Mutations in a minibinder against a Liolophura japonica fatty acid-binding protein

Target, the liver-like fatty acid-binding protein of Liolophura japonica: MDKFVGKWEQTATENMENYLKATDVPESDIKKALELLGSGLHETIEISGNDVTITESGNTSSNQQVKKGTLGQEVDFTYHSGQTCKLLFSLEGGDLVETTKGKHTTRVVRKVDGNTMTHLLTAGNVTATRTFKKP

Starting design, a 77-residue minibinder: MTIEEMREKVRKQRRRLRKLVKQMGMSPEYRKEFEEILEYMENVVESPISPEEMEKKFEEGDEKFEEKVEYFLLGMQ

Structure prediction before any mutation:
């Protein structure tokens, strides 16, 4: 679990356009969403026992999303938008897995190798990748 | 940018907001935050101020609207 802890800087993405479409981002906002994803996003992971906190942040302090859960326990989560989902963090083969069930079912598999973290994101039949480096 | 172009930009951003609400969902409270920015921009266009000041204030409002869209999109990930 310690390998996930820290502040991670996004360095690459693959196939995120199709992932965004699969999660109902309007076509007119896809370019903005991709620009956001290319703007130097950060992810901070904190783990205390089985308690997981993941903060996705942009270039400003006001541009954050925080997800918090306990490994193996499905919890209610409410996005800033007021939309809700069921959120589950789990370990699968040493990977940190985030499952969200709401309007869509999405899955993010976090794998760490040294100072590199990859997300494998799945929504429906669409798979995408986000790559992060520990500064 | 002309006054009519500014008005058309507000109409465009309002249509965009409606699409975000319909396709992705949004609480009434969160939607209201977007609407307040659009109202500010509308009020600027109707204000008795210089064209230079009007354009500056309008662009500031539009930038706030774009920032809030970015925050919304980040939060839905």
């Amino acid at each position: 679990m310690d390998k996930f802890v820290g502040k991670w800087e996004q360095t690459a993405t693959e196939n995120m356009e199709n992932y965004l479409k699969a999660t109902d981002v309007p076509e007119s906002d896809i370019k903005k969403a991709l620009e956001l994803l290319g703007s130097g996003l950060h992810e901070t992971i904190e783990i205390s026992g089985n308690d997981v906190t993941i903060t996705e942040s942009g270039n400003t302090s006001s541009n954050q999303q925080v997800k918090k859960g306990t490994l193996g326990q499905e919890v209610d989560f409410t996005y800033h938008s007021g939309q809700t989902c069921k959120l589950l963090f789990s370990l699968e083969g040493g990977d940190l897995v985030e499952t969200t069930k709401g309007k869509h079912t999405t899955r993010v598999v976090r794998k760490v190798d040294g100072n590199t973290m990859t997300h494998l994101l799945t929504a429906g039949n669409v798979t995408a990748t986000r790559t992060f480096k520990k500064p | 940018m002309t006054i009519e172009e500014m008005r058309e930009k507000v109409r465009k951003q309002r249509r965009r907001l409606r699409k975000l609400v319909k396709q992705m969902g949004m609480s009434p409270e969160y939607r209201k935050e977007f609407e307040e920015i659009l109202e500010y921009m509308e009020n600027v266009v109707e204000s008795p101020i210089s064209p230079e000041e009007m354009e500056k204030k309008f662009e500031e409002g539009d930038e706030k609207f774009e920032e809030k869209v970015e925050y919304f999109l980040l939060g839905m990930q």

The site spans a helix of the target and the loops and strands nearby. At the start, the binder's first helix lies against target D24, V25, P26 and D29, while the following loop and second helix meet target H80 and S81. The third helix runs past target K32, A33 and N63, and the C-terminal tail reaches toward target E56, Q65, K67 and Y79.

All structures and binding effects here are computed, not measured, and may be mistaken. Each design is made from the running best and compared with it, beginning with the starting design. Mutations always refer to the binder.

Design 1. L73M changes a third-helix leucine that rests against target A33. If the binder is given this mutation, it is predicted to bind the target much worse. The model cannot place the mutant reliably, so there are no new contacts to read. Methionine is also hydrophobic but is unbranched and more flexible, which suggests that leucine's shape matters here.

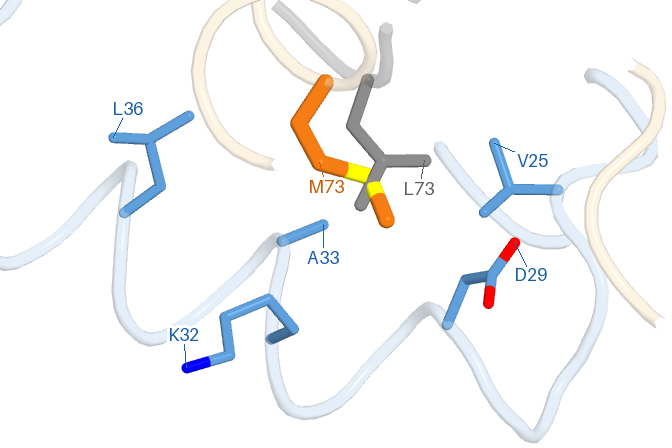
L73M near target K32, A33 and L36, with the old side chain in gray, the new one in orange and target residues in blue. Throughout, dashed lines are the polar contacts of just the one model drawn; a bond that most other predictions lack is treated as absent in the text.

Design 2. L73E puts an acid in place of the same leucine beside target A33. After this mutation, the binder is expected to hold the target far more loosely than the running best does. Again no dependable pose emerges. A charge is probably costly against a nonpolar surface, but since methionine also fares badly, the position seems to need both the shape and the hydrophobicity of leucine.

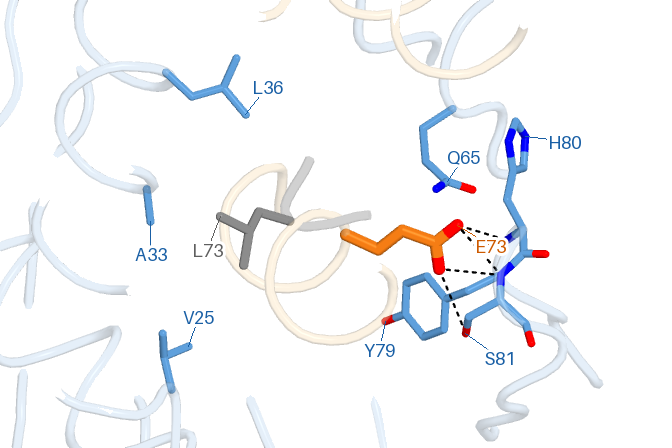
L73E with target V25, A33, L36 and H80 among the surrounding residues.

Design 3. K19A shortens a first-helix lysine that lies against target P26. The model flags it as probably tighter than the running best. Alanine still touches P26, although binder R16 loses its packing against target D29 and binder M76 leaves target Q83. The contacts do not explain the gain; plausibly a methyl group is enough for the proline ring, and alanine favors the helix. K19A is carried forward.

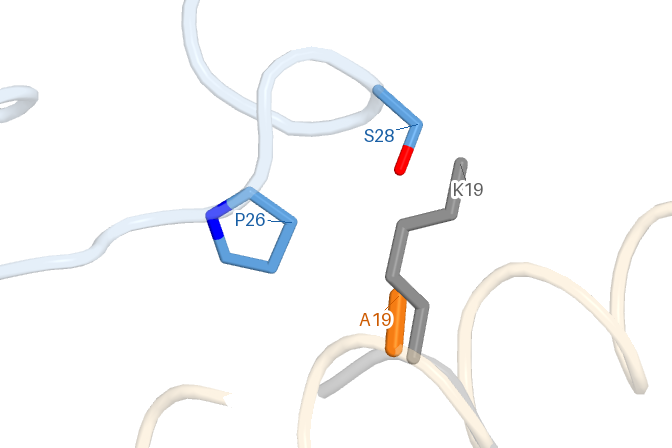
K19A beside target P26 and S28.

Design 4. M24I replaces a first-helix methionine that sits against target V25 and P26. According to the structural model, it sharply decreases binding. No trustworthy pose is found. Isoleucine branches close to the backbone, so it may lack the reach and flexibility to fit this loop, and it is also less at home in a helix.

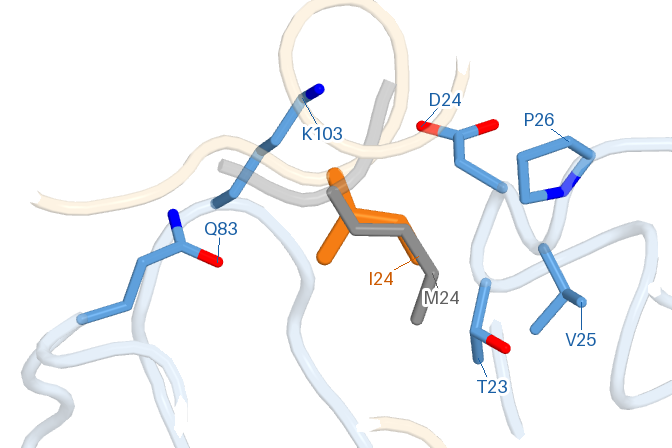
M24I near target D24, V25, P26 and Q83.

Design 5. S47A changes a loop serine that has no lasting contact with the target. Introduced into the running best, it produces no net change in predicted binding. The alanine makes no stable contact either, as expected away from the interface. The mutation is not kept.

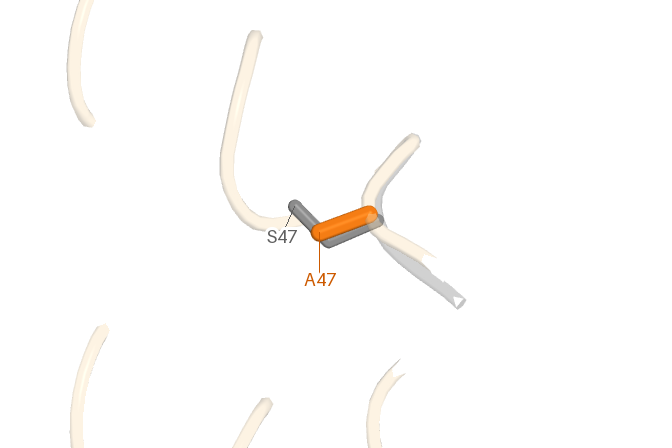
S47A, with no target residue near enough to be drawn.

Design 6. L74Q alters a tail leucine nestled among target L36, L41, E56, S57, N63 and Q64. The predicted binding outcome, against the running best, is a loss. Glutamine touches only N63, to which it forms a hydrogen bond. Binder E70 and L73 pick up target L36 and binder R16 regains packing on target D29, but binder E66 loses its salt bridge to target K32. The new hydrogen bond apparently cannot repay the loss of broad, partly hydrophobic packing.

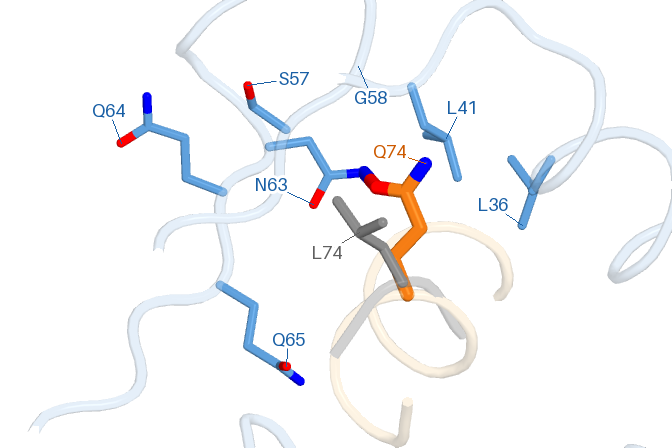
L74Q among target L36, L41, N63 and Q64.

Design 7. G75Y adds an aromatic ring at a tail glycine that only grazes target Q65, Y79 and H80. With this mutation, the binder is predicted to bind about as well as before. Tyrosine lies against target E56, N63, Q64 and Q65, hydrogen-bonds to the backbone of G58 and N63, and bonds to Q65 through its own backbone. Other contacts rearrange: binder L73 trades target A33 for D29, and the salt bridge from binder E66 to target K32 disappears. Gains and losses may cancel, and glycine stays.

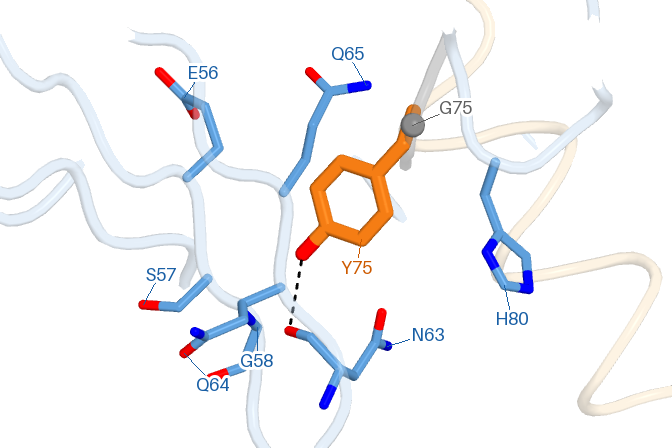
G75Y with target E56, G58, N63, Q64 and Q65.

Design 8. G75S gives the same glycine, at the edge of target Q65, Y79 and H80, a small polar side chain. Afterward, the modelled binder holds on about as tightly as the running best does. Serine touches Q65 and makes a backbone hydrogen bond to it, while binder L74 loses target Q64. With small and large replacements both neutral, this position looks tolerant. Glycine is retained.

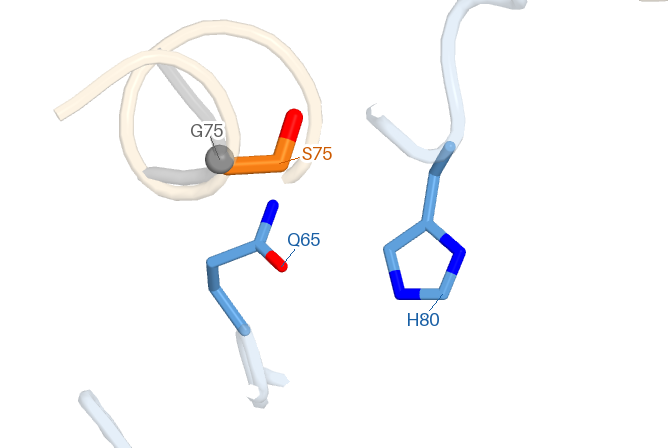
G75S beside target Q65 and H80.

Design 9. M26S changes a methionine in the loop after the first helix, where it brushes target S81 and Q83. The prediction flags it as probably far looser than the running best. Serine makes a backbone-to-backbone hydrogen bond with S81, and binder L20 reaches target D29. However, binder Q23 and S27 lose hydrogen bonds to the backbone of target D24 and S81 respectively, and binder L74 leaves target S57. Methionine may support the shape of this loop, which would make it more important than its light contact suggests.

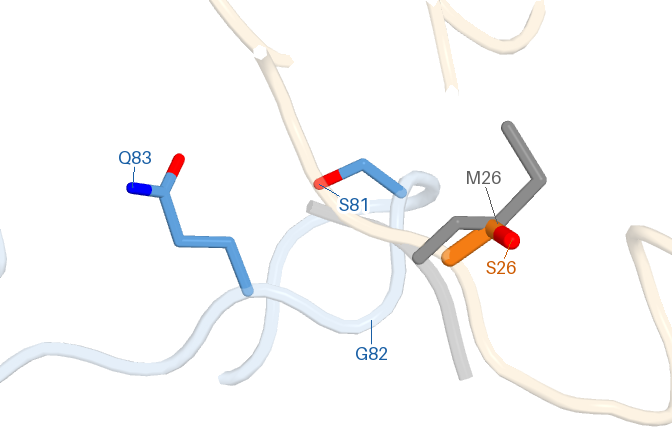
M26S near target S81, G82 and Q83.

Design 10. M24A trims the methionine that covers target V25 and P26. The structural model indicates a steep decrease in binding. Alanine only skims target D24 and Q83. Binder M76 moves from target Y79 to V25, and binder Q23 loses its bond to the D24 backbone. Together with M24I, this suggests that the position needs a long, flexible hydrophobic side chain.

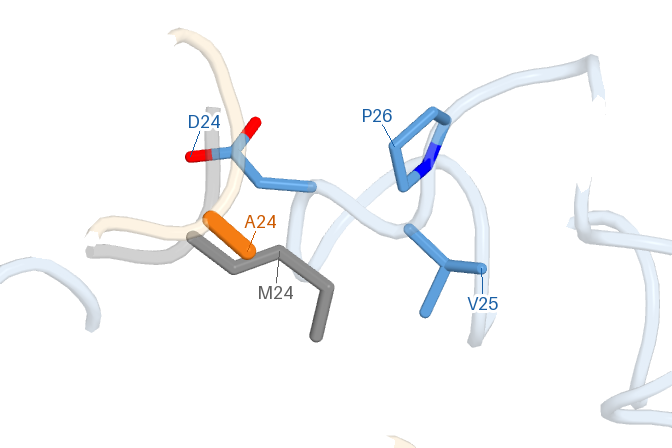
M24A beside target D24, V25 and P26.

Design 11. R16N replaces the first-helix arginine that forms a salt bridge with target D29. In the running best, it produces a large loss in predicted binding. Asparagine makes no lasting target contact. The salt bridge from binder E70 to target K32 also goes, as does a hydrogen bond from binder Y71 to target H80. A short, neutral side chain probably cannot anchor the helix to D29, and the effect seems to spread across the interface.

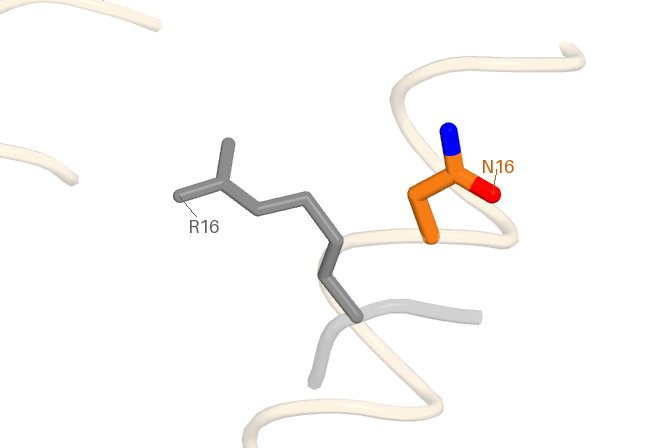
R16N, with the old binder laid onto the new pose and no target residue close enough to draw.

Design 12. Q77A shortens the C-terminal glutamine, which in the running best makes only glancing contact with target E56, K67 and R130. The computed binding outcome is a gain. The backbone of A77 now hydrogen-bonds to R130, and that of binder M24 to target Q83. Binder Y71 gives up a hydrogen bond to target H80, and binder L74 leaves target L41. The smaller side chain may let the end of the chain settle against the arginine. Q77A joins K19A in the running best.

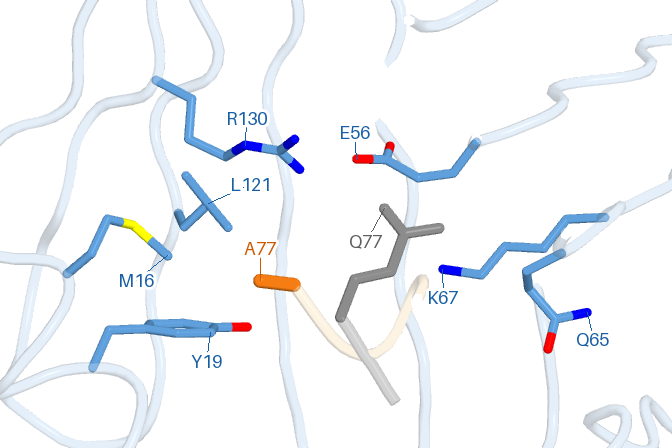
Q77A with target E56, K67 and R130 among its neighbors.

Design 13. A19N puts a polar amide in place of the alanine touching target P26. Given this mutation, the binder is predicted to bind much worse. Asparagine still touches P26, and binder L74 regains target L41, but binder A77 loses its bond to target R130. The local contacts do not account for so large a drop. Asparagine's poor fit in helices, or its polarity beside the proline, may be responsible.

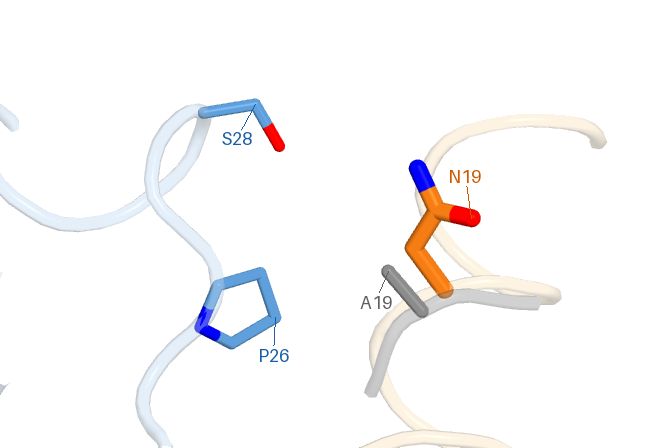
A19N beside target P26 and S28.

Design 14. A19S adds just a hydroxyl to that alanine next to target P26. After the change, the binder is expected to grip far more loosely than the running best does. The P26 contact survives, and the bond from binder A77 to target R130 is again lost. Small size alone is evidently not enough. Lysine, asparagine and serine all trail alanine, consistent with a preference for a compact, nonpolar, helix-forming residue.

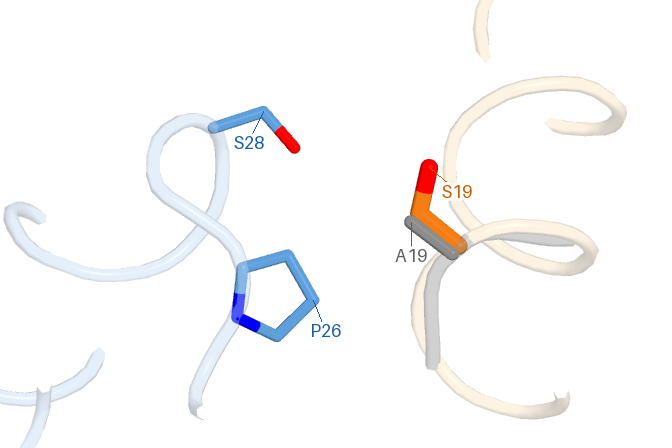
A19S next to target P26 and S28.

Design 15. E70S replaces a third-helix glutamate that lies along target K32 and forms a salt bridge with it. The model flags it as probably much looser than the running best. It yields no reliable pose, so the explanation is tentative: serine has neither the charge to pair with the lysine nor the length to lie alongside it.

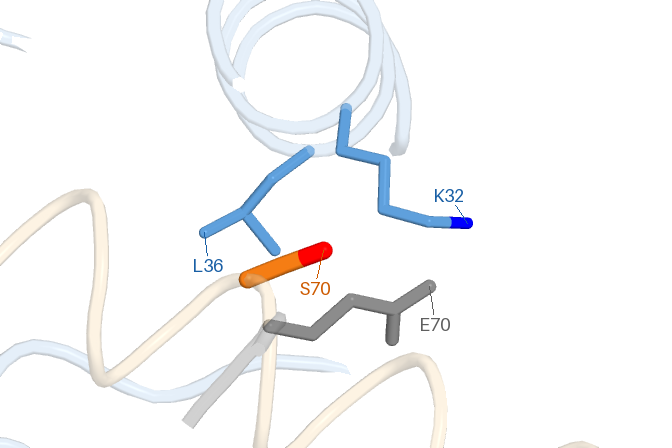
E70S near target K32 and L36.

Design 16. Y71F removes the hydroxyl from a third-helix tyrosine that rests on target N63 and H80 and bonds to H80 through its backbone. According to the model, binding is essentially unaffected. Phenylalanine keeps all these contacts, and binder G75 gains a backbone hydrogen bond to target K67. The ring and backbone appear to do the work, leaving the hydroxyl dispensable. The running best keeps tyrosine.

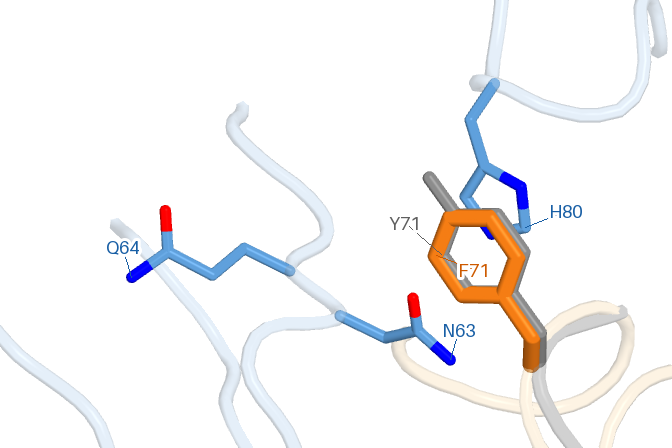
Y71F with target N63, Q64 and H80.

Design 17. E66K reverses the charge of the other third-helix glutamate paired with target K32. Introduced into the running best, it causes a large predicted loss of binding. The new lysine finds no stable partner. Binder V69 meets K32 and binder E67 bonds through its backbone to target N63, while on the first helix R16 loses target D29, and A19 and L20 lose target P26. Repulsion from K32 probably disturbs the seating of both helices.

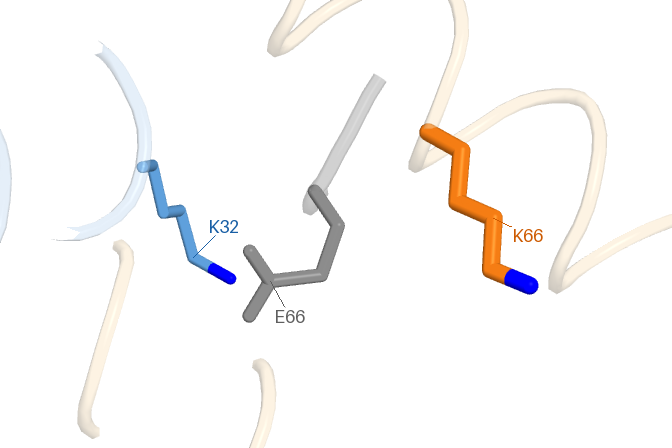
E66K and target K32.

Design 18. E70R places a positive side chain where glutamate touches and pairs with target K32. Against the running best, the modelled outcome is a heavy loss. Arginine lies against target L36 instead. Binder Y71 loses its backbone bond to target H80, and binder L74 and M76 lose target N63 and Y79 respectively. Since short serine and long arginine both fare badly, the missing negative charge is the likeliest common cause.

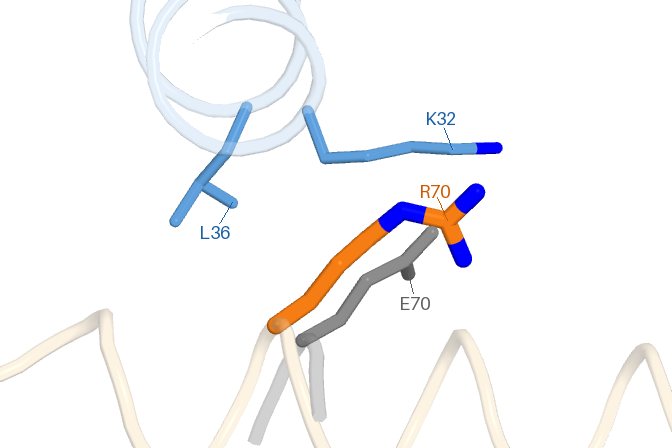
E70R near target K32 and L36.

Design 19. R16E swaps the arginine paired with target D29 for an acid. If the binder carries it, binding is predicted to be far worse. Glutamate makes no lasting contact, and the pose shifts. Binder A19 and L20 leave target P26, binder Q23 loses the backbone of target D24, and binder M24 moves onto D29. As with R16N, losing the salt bridge probably unseats the helix, here with repulsion added.

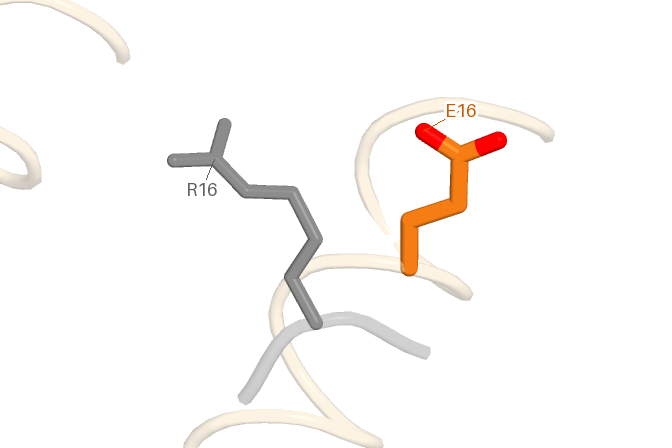
R16E, shown with the old binder superimposed on the new pose and no target residue within drawing range.

The best design overall is design 12, which carries K19A+Q77A. It is predicted to bind far better than the starting design, and its interface is modelled with confidence.

Final sequence: MTIEEMREKVRKQRRRLRALVKQMGMSPEYRKEFEEILEYMENVVESPISPEEMEKKFEEGDEKFEEKVEYFLLGMA

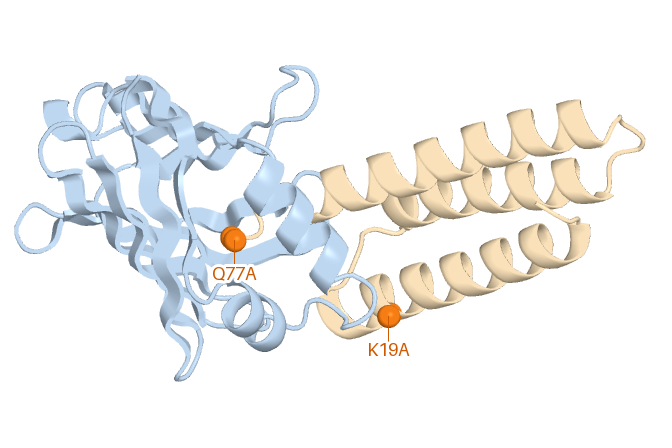
The whole final complex, with the target in pale blue, the binder in pale orange and the side chains changed from the start as orange spheres.

The predictions favor a binder that matches the charges on the target's helix, with arginine at binder position 16 for target D29 and glutamates at 66 and 70 for target K32. They also favor closely fitted nonpolar side chains: alanine at 19 against target P26, methionine at 24 over V25 and P26, leucine at 73 against K32 and A33, and leucine at 74 among L36, E56, N63 and Q64. Methionine at 26 is worth keeping despite its slight contact, and alanine at 77 is preferred to glutamine, with its backbone reaching target R130.

At binder position 71, either tyrosine or phenylalanine serves against target N63 and H80. Positions 47 and 75 tolerate the replacements tried but gain nothing from them. Binder L20, Q23, S27, Y30, F72 and M76 also contact the target, though their importance is untested.

The predictions argue against removing or reversing the paired charges, placing polar residues at 19, 73 or 74, and assuming that one hydrophobic residue can stand in for another at 24 or 73. They also give little reason to add contacts for their own sake, since the favored mutations both shorten a side chain.